Client: The target is a DksA/TraR C4-type zinc finger domain-containing protein: MHHQKRLNDEIAQIKLKILTMLSKSAYPTHQHLIQILDNTANNEWLDCAAEKLGPEYAFLISRMTKLEAAVSQIEIGQYGYCCDCEEKIPAKSLELDPATQRCTKCAQ

The starting nanobody is: EVQLLESGGGEVQPGGSLRLSCAASGFTFSGYSMLWYRQAPGKQREWVSTILPKGTTLYAESVKGRFTISRDNAKNTLYLQMSSLRAEDTAVYYCAAWTSNLDTPEVENYWGQGTLVTVKP

A model of the two together, with the target as the first chain:
Amino acid sequence: MHHQKRLNDEIAQIKLKILTMLSKSAYPTHQHLIQILDNTANNEWLDCAAEKLGPEYAFLISRMTKLEAAVSQIEIGQYGYCCDCEEKIPAKSLELDPATQRCTKCAQ
Amino acid sequence: EVQLLESGGGEVQPGGSLRLSCAASGFTFSGYSMLWYRQAPGKQREWVSTILPKGTTLYAESVKGRFTISRDNAKNTLYLQMSSLRAEDTAVYYCAAWTSNLDTPEVENYWGQGTLVTVKP
């Protein structure tokens, strides 16, 4: 519950950041991309953005991908389990980053 | 081409048992989390159980102690053993495969077509 809100909040912040960067661009094609993304369904937004946005957005797209994966893990009951060894991820690691996917040992 | 084919559904009396199977093909079965979902008429899909690639099992509270998820990686088959069935377990049961390759931007989710379980009064 606590981490789901943190994940969703950061996803919204990334979307806002991307749209803000596009709105400040001098390229007319970027202004058109805002309209496309505003009309894209939530479940298709990330794929659309990843397909259409240039490399200057790659970090934001990569972060959003990890956040969306973590939200999906909550939905399937898998959240908080290490993707490599399946042991529980320490609570401290999830407090530092709610999109954490590996326990301390497997993250080395 | 990915395929998930559920079987084993049917009609059963309260307190009865059924075993569902899901035959998988078109992907590396042993590397995926495998899931069961269910959908009763007029309701949203409800997560039932997940088995992780190394065999860790996870259950919704509503089915703990009554349902057992298992997988046979040699046969690319997922199972759900259902016991002590109740009327509220009536639903279409879906097999799903989920990967989160969290080191890449690709996330793959696959769904089967479903098998109906009816628990009659």

Consultant: All structures and binding changes here are computed predictions, unconfirmed by measurement.

Client: Before I order leucine 35 to serine, serine 100 to tyrosine, aspartate 103 to glutamate and proline 105 to glycine together, does this mutant hurt binding?

Consultant: Yes, predicted binding suffers badly. In the starting nanobody, Leu35 rests against target Ile76, Ser100 hydrogen-bonds to target Gln73, Asp103 forms a salt bridge with target Arg102, and Pro105 meets target Thr65. The mutant has no reliable placement, and no single mutation can be blamed.

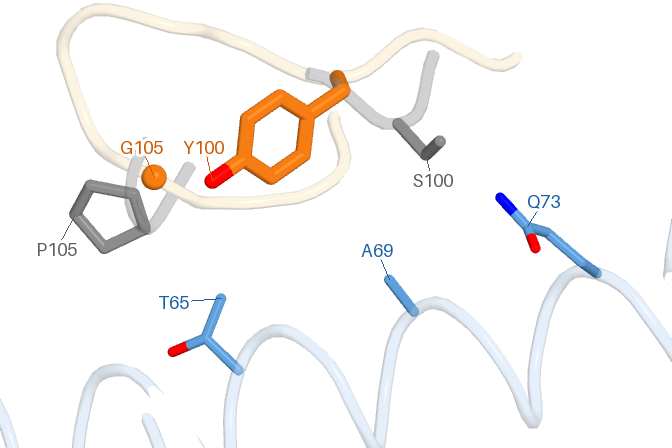
Serine 100 to tyrosine and proline 105 to glycine on the earlier pose, old side chains gray and new orange, with target Thr65, Ala69 and Gln73 blue. Here and below, any dashes link polar atoms that lie close in one sampled model; the text counts only contacts that most of the models share.

Client: Verdict on serine 33 to aspartate, serine 100 to alanine, aspartate 103 to glutamate and glutamate 108 to lysine?

Consultant: Strongly detrimental, as predicted binding goes. Ser33 hydrogen-bonds to target Gln78, while Glu108 has no steady partner. Alanine cannot keep Ser100's hydrogen bond, and the altered charges may add to the damage.

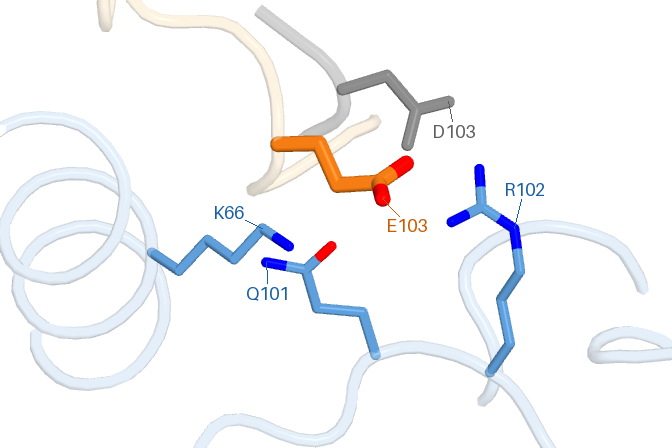
Aspartate 103 to glutamate on the earlier pose, near target Lys66, Gln101 and Arg102.

Client: For serine 33 to phenylalanine, leucine 35 to aspartate, glycine 55 to tyrosine and tryptophan 98 to leucine, which way does binding move?

Consultant: Sharply downward in the prediction. Trp98 covers target Ser72 and Ile76, whereas Gly55 only grazes target Glu86. Shrinking Trp98 while putting a charge at 35 plausibly spoils the nonpolar surroundings of that isoleucine.

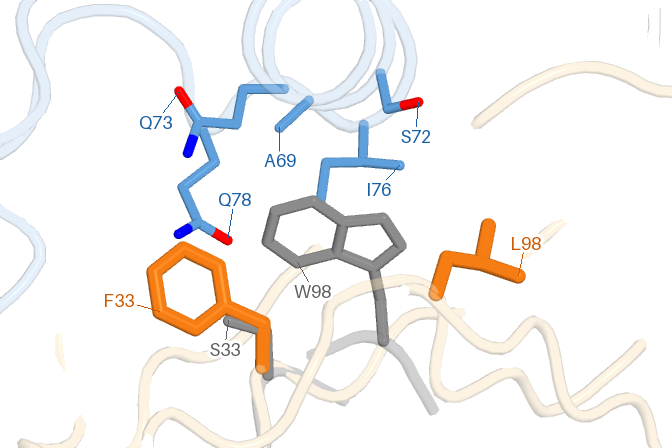
Tryptophan 98 to leucine and serine 33 to phenylalanine on the earlier pose, near target Ser72, Ile76 and Gln78.

Client: Would proline 53 to tyrosine with leucine 102 to tyrosine hurt binding?

Consultant: Yes, modelled binding suffers. Pro53 hardly reaches target Glu86, and Leu102 lies against target Gln101. The rings may fit poorly, or losing proline may loosen CDR2, but no dependable structure settles it.

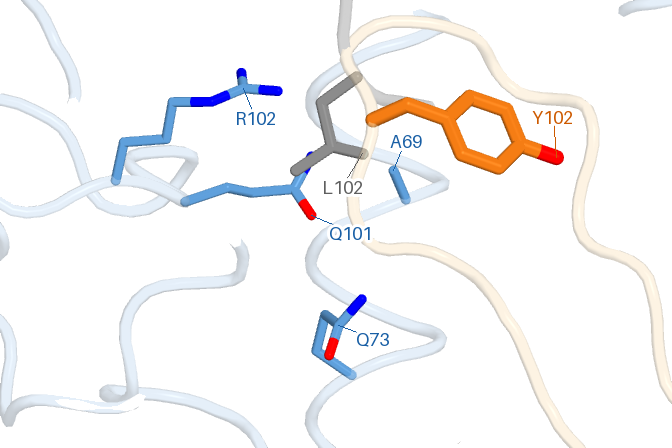
Leucine 102 to tyrosine, near target Gln73, Gln101 and Arg102.

Client: Verdict on leucine 35 to valine, proline 53 to histidine, threonine 56 to asparagine and leucine 102 to histidine?

Consultant: Predicted to be about neutral, so the start remains the best design so far. Val35 still touches target Ile76, and His53 stays peripheral. Asn56 trades threonine's contacts with target Tyr81 and Glu86 for a hydrogen bond to the latter's backbone. His102 meets target Cys83, and its backbone bonds to target Gln101. Elsewhere, Ser33 loses its bond while Leu58 and Pro105 gain packing, so gains and losses may cancel.

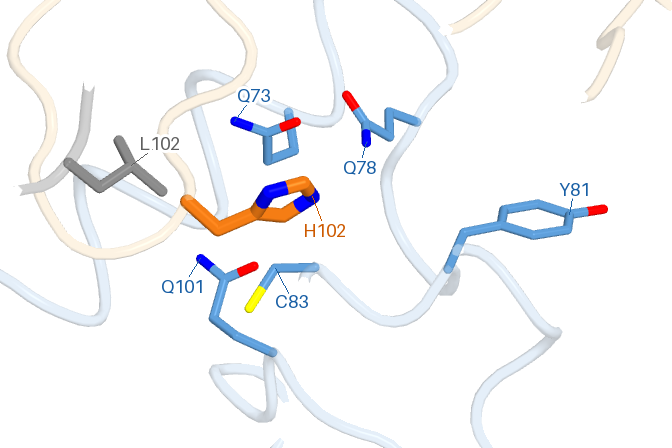
Leucine 102 to histidine, with the old binder on the new pose, near target Cys83 and Gln101.

Client: Which way does binding go with leucine 35 to serine alone?

Consultant: Steeply downward, by prediction. Small, polar serine probably cannot cover target Ile76 as leucine or valine does.

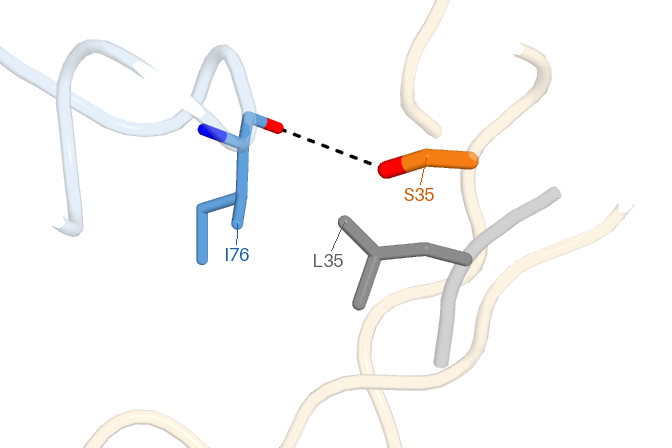
Leucine 35 to serine, beside target Ile76.

Client: Before I order glycine 55 to histidine, tryptophan 98 to leucine, serine 100 to tyrosine and proline 105 to leucine, do they hurt?

Consultant: Yes, expected binding suffers greatly. The CDR3 residues touching target Thr65, Ser72, Gln73 and Ile76 change together, so the cause is unresolved.

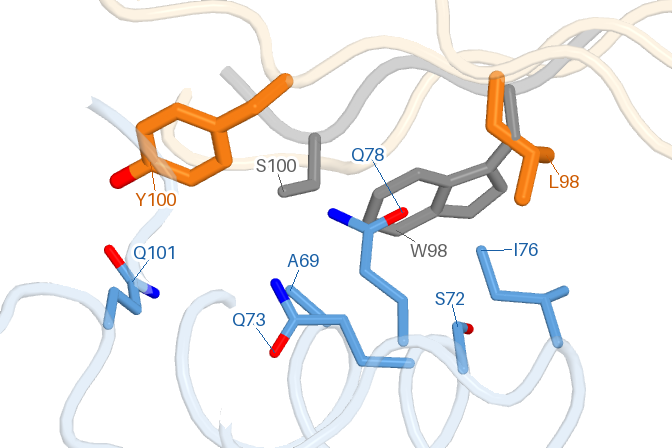
Serine 100 to tyrosine and tryptophan 98 to leucine on the earlier pose, near target Ser72, Gln73 and Ile76.

Client: Verdict on proline 105 to tyrosine?

Consultant: Beneficial for predicted binding, and carried forward. Proline reaches only target Thr65, while tyrosine spreads across target Leu46, Thr65, Glu68 and Ala69. Its broad ring likely helps by covering more of the helix surface.

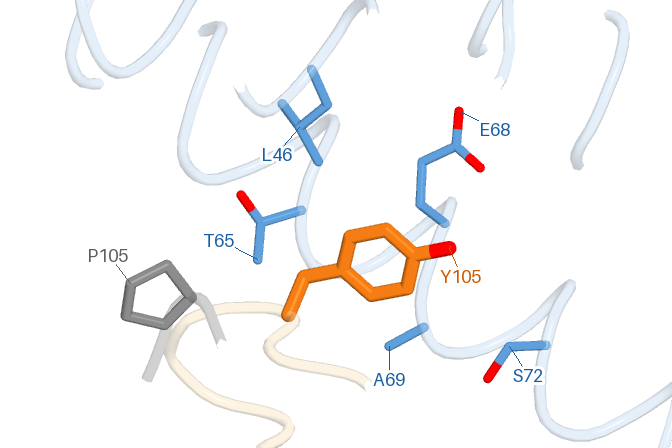
Proline 105 to tyrosine, with the old binder on the new pose, near target Leu46, Thr65, Glu68 and Ala69.

Client: For leucine 52 to lysine, what is the direction of any change?

Consultant: Computed binding falls a long way. Leu52 sits against target Gln78 and Glu86. Although lysine could pair with glutamate, this spot seems to prefer nonpolar packing to a partly buried charge.

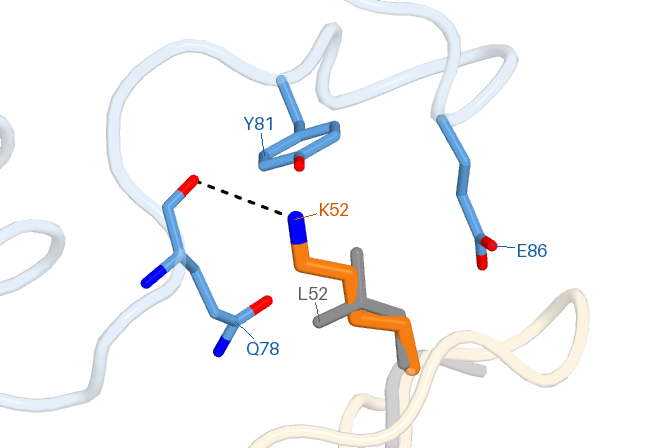
Leucine 52 to lysine, near target Gln78, Tyr81 and Glu86.

Client: Do leucine 52 to proline, leucine 58 to lysine, serine 100 to threonine and aspartate 103 to glutamate hurt?

Consultant: Yes, severely in the prediction. Ser100 and Asp103 make little contact in the best design so far, so suspicion falls on CDR2. Proline may distort it, and lysine replaces a leucine lying against target Tyr81.

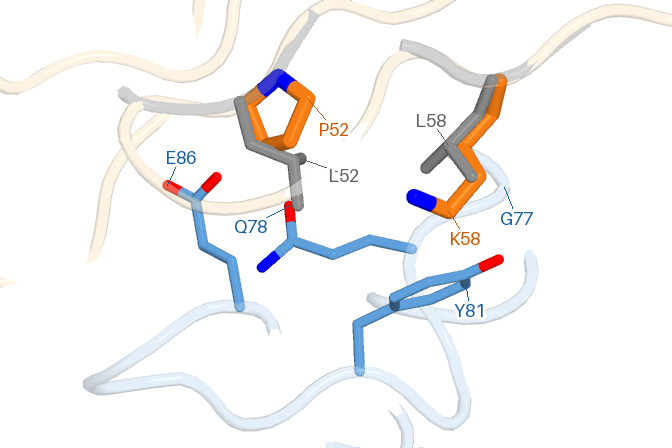
Leucine 52 to proline and leucine 58 to lysine on the earlier pose, near target Gln78, Tyr81 and Glu86.

Client: Verdict on serine 33 to aspartate, tryptophan 98 to phenylalanine, tyrosine 105 to glutamate and glutamate 108 to serine?

Consultant: Predicted to be highly detrimental. The ring over target Ile76 shrinks, and an acid replaces the ring beside target Glu68. Lost packing and charge repulsion are both plausible.

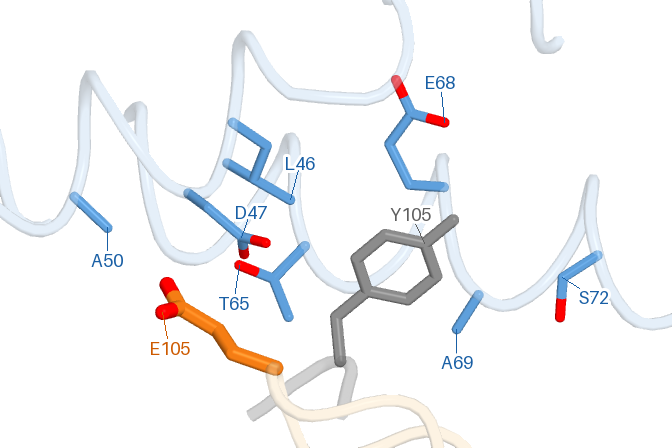
Tyrosine 105 to glutamate on the earlier pose, near target Leu46, Thr65, Glu68 and Ala69.

Client: Where does binding go with lysine 54 to asparagine, threonine 56 to arginine, leucine 102 to asparagine and threonine 104 to glutamine?

Consultant: Far downward, as modelled. Lys54 hydrogen-bonds to the backbone of target Asp84 and joins Thr56 in holding target Glu86. Leu102 contacts target Gln73, Cys83 and Gln101, while Thr104 is marginal. The mutations may disrupt both the hydrogen bonds and the packing.

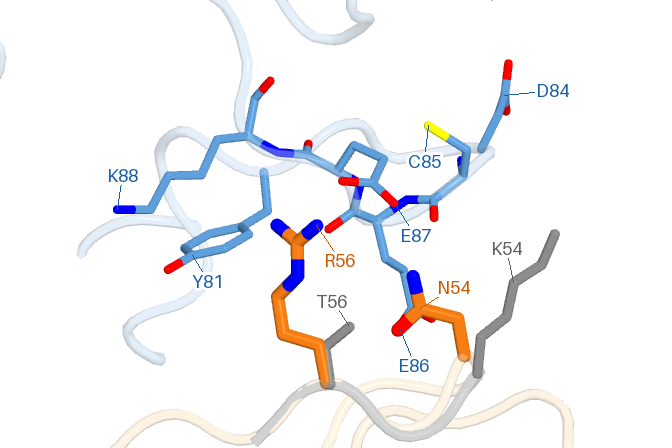
Threonine 56 to arginine and lysine 54 to asparagine on the earlier pose, near target Tyr81, Asp84 and Glu86.

Client: Before I order leucine 35 to phenylalanine, threonine 50 to histidine, leucine 52 to tyrosine and serine 100 to glutamine, does binding suffer?

Consultant: Yes, a large loss is predicted. Thr50 hydrogen-bonds to the backbone of target Ile76, with both leucines packed nearby. Bulky rings probably crowd this area.

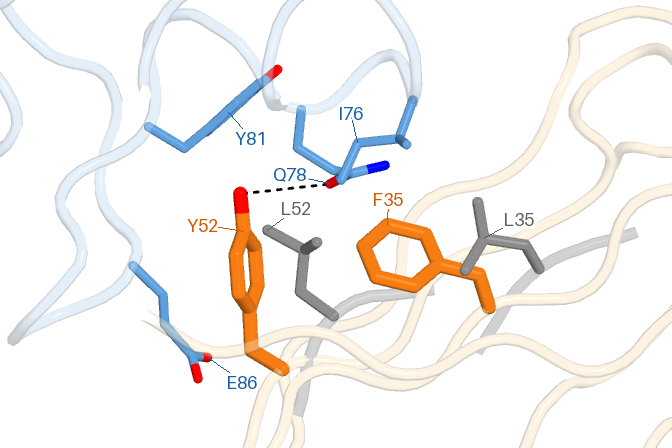
Leucine 52 to tyrosine and leucine 35 to phenylalanine, near target Ile76, Gln78 and Glu86.

Client: Verdict on tryptophan 98 to leucine alone?

Consultant: Very detrimental to computed binding, with no trustworthy complex emerging. Leucine is also hydrophobic, so tryptophan's size and flat shape seem to matter against target Ile76.

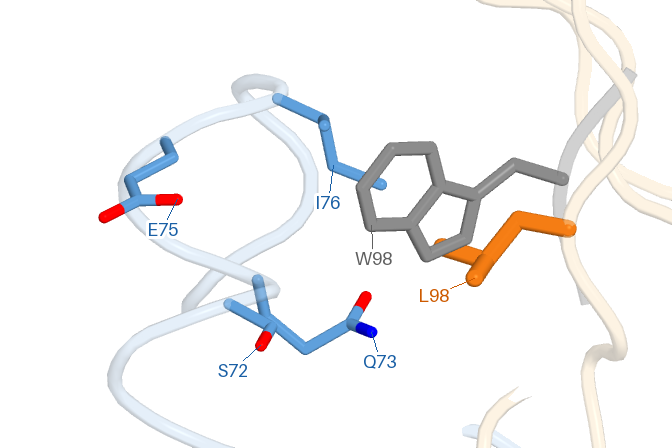
Tryptophan 98 to leucine, near target Ser72, Gln73 and Ile76.

Client: For threonine 50 to leucine with leucine 52 to histidine, which direction?

Consultant: Predicted binding drops sharply. Position 50 loses the hydroxyl that bonds to the target backbone, and a polar ring replaces the leucine against target Gln78 and Glu86. Either could be responsible.

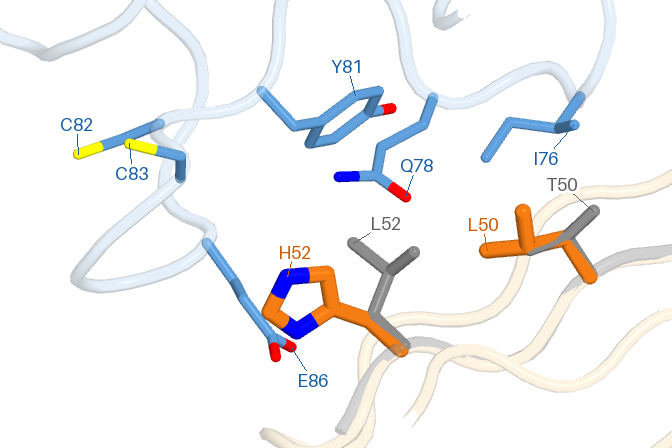
Leucine 52 to histidine and threonine 50 to leucine on the earlier pose, near target Ile76, Gln78 and Glu86.

Client: Would leucine 52 to alanine with serine 100 to isoleucine hurt?

Consultant: No, predicted binding improves greatly, and both carry forward. Ala52 keeps contact with target Glu86 but not Gln78. Ile100 reaches target Cys83, where serine had no steady partner. Leu58 gains target Gln78, and Trp98 gains target Gln73 and a hydrogen bond to target Ser72, though Thr56, Leu102 and Tyr105 lose some packing. The interface may settle into a better fit, but neither mutation can take sole credit.

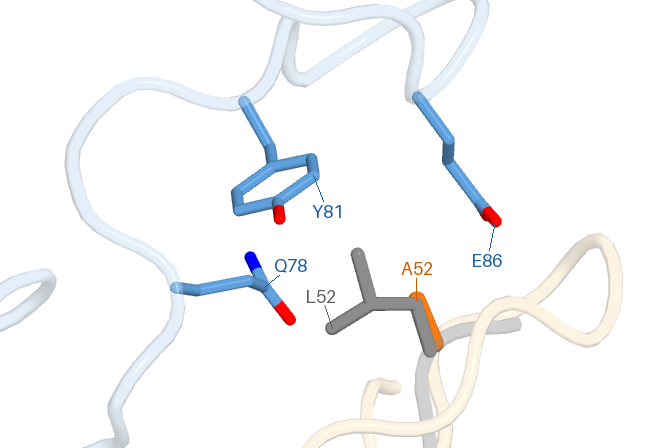
Leucine 52 to alanine, near target Gln78, Tyr81 and Glu86.

Client: Verdict on glycine 31 to serine, alanine 52 to leucine, leucine 102 to arginine and aspartate 103 to arginine?

Consultant: Beneficial in the prediction, making this the best design so far. Binder Arg102 replaces leucine's packing with a salt bridge to target Asp84 and a hydrogen bond to target Cys83's backbone, while its own backbone bonds to target Arg102. Leu52 regains target Gln78, which Trp98 now touches too. Tyr105 leaves target Thr65 and bonds to target Arg102, Ile100 loses its contact, and Ser31 and Arg103 have no steady partners. The charge pairing is a plausible contributor, though it is not isolated.

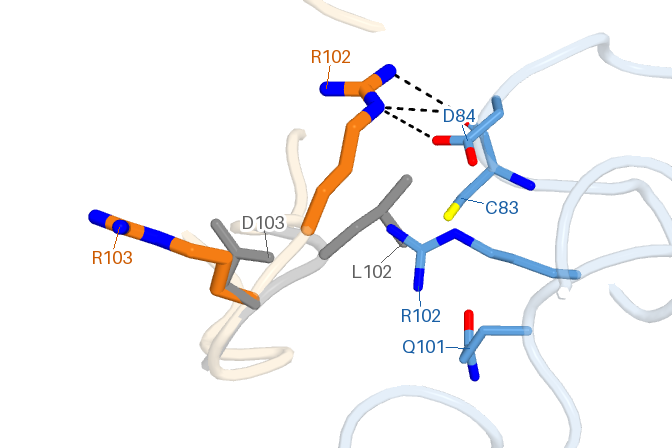
Leucine 102 to arginine and aspartate 103 to arginine, near target Cys83, Asp84, Gln101 and Arg102.

Client: For leucine 35 to lysine, which way does binding move?

Consultant: Steeply downward, by prediction. Burying a charge against target Ile76 is probably too costly.

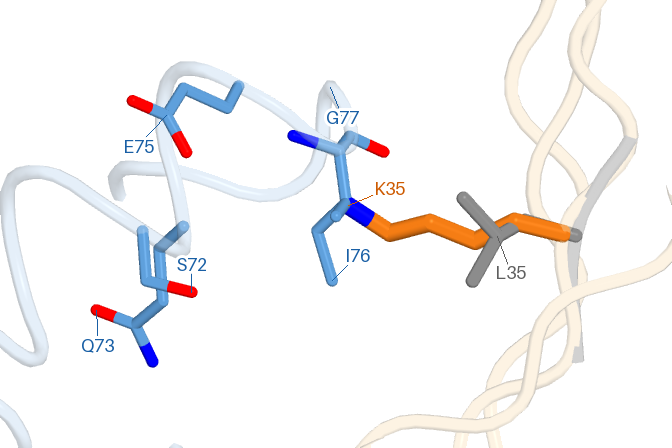
Leucine 35 to lysine on the earlier pose, near target Glu75, Ile76 and Gly77.

Client: Which design ranks highest overall?

Consultant: The one carrying Ser31, Ile100, Arg102, Arg103 and Tyr105, predicted to bind far better than the start: EVQLLESGGGEVQPGGSLRLSCAASGFTFSSYSMLWYRQAPGKQREWVSTILPKGTTLYAESVKGRFTISRDNAKNTLYLQMSSLRAEDTAVYYCAAWTINRRTYEVENYWGQGTLVTVKP

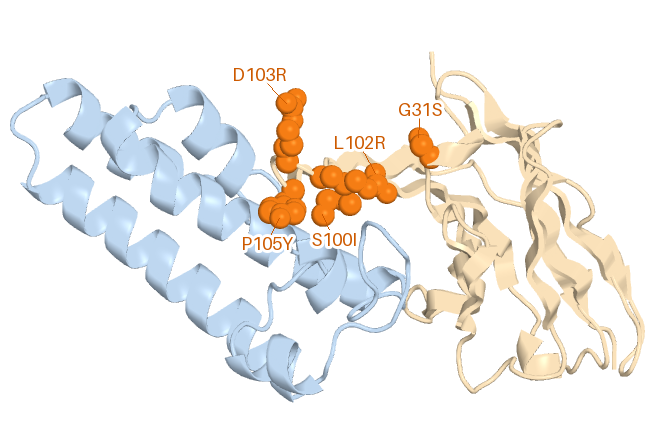
The final complex, target pale blue and binder pale orange, with side chains that differ from the start as orange spheres.

Client: What does this target want from a binder?

Consultant: The predictions favor a nonpolar cover for target Ile76, with an aliphatic residue at binder position 35 and tryptophan at 98, while binder Trp47 and Thr50 hydrogen-bond to its backbone. Along target Gln78 to Glu86, they favor leucine or alanine at 52 and keeping Leu58 and the hydrogen bonds of Ser33, Lys54 and Thr56.

In CDR3 they favor tyrosine at 105 and, on evidence from combined mutations only, isoleucine at 100 and arginine at 102, the latter facing target Asp84. They argue against polar or charged residues at 35, lysine at 52, a smaller side chain at 98 and, less certainly, bulky replacements at 50 and 52.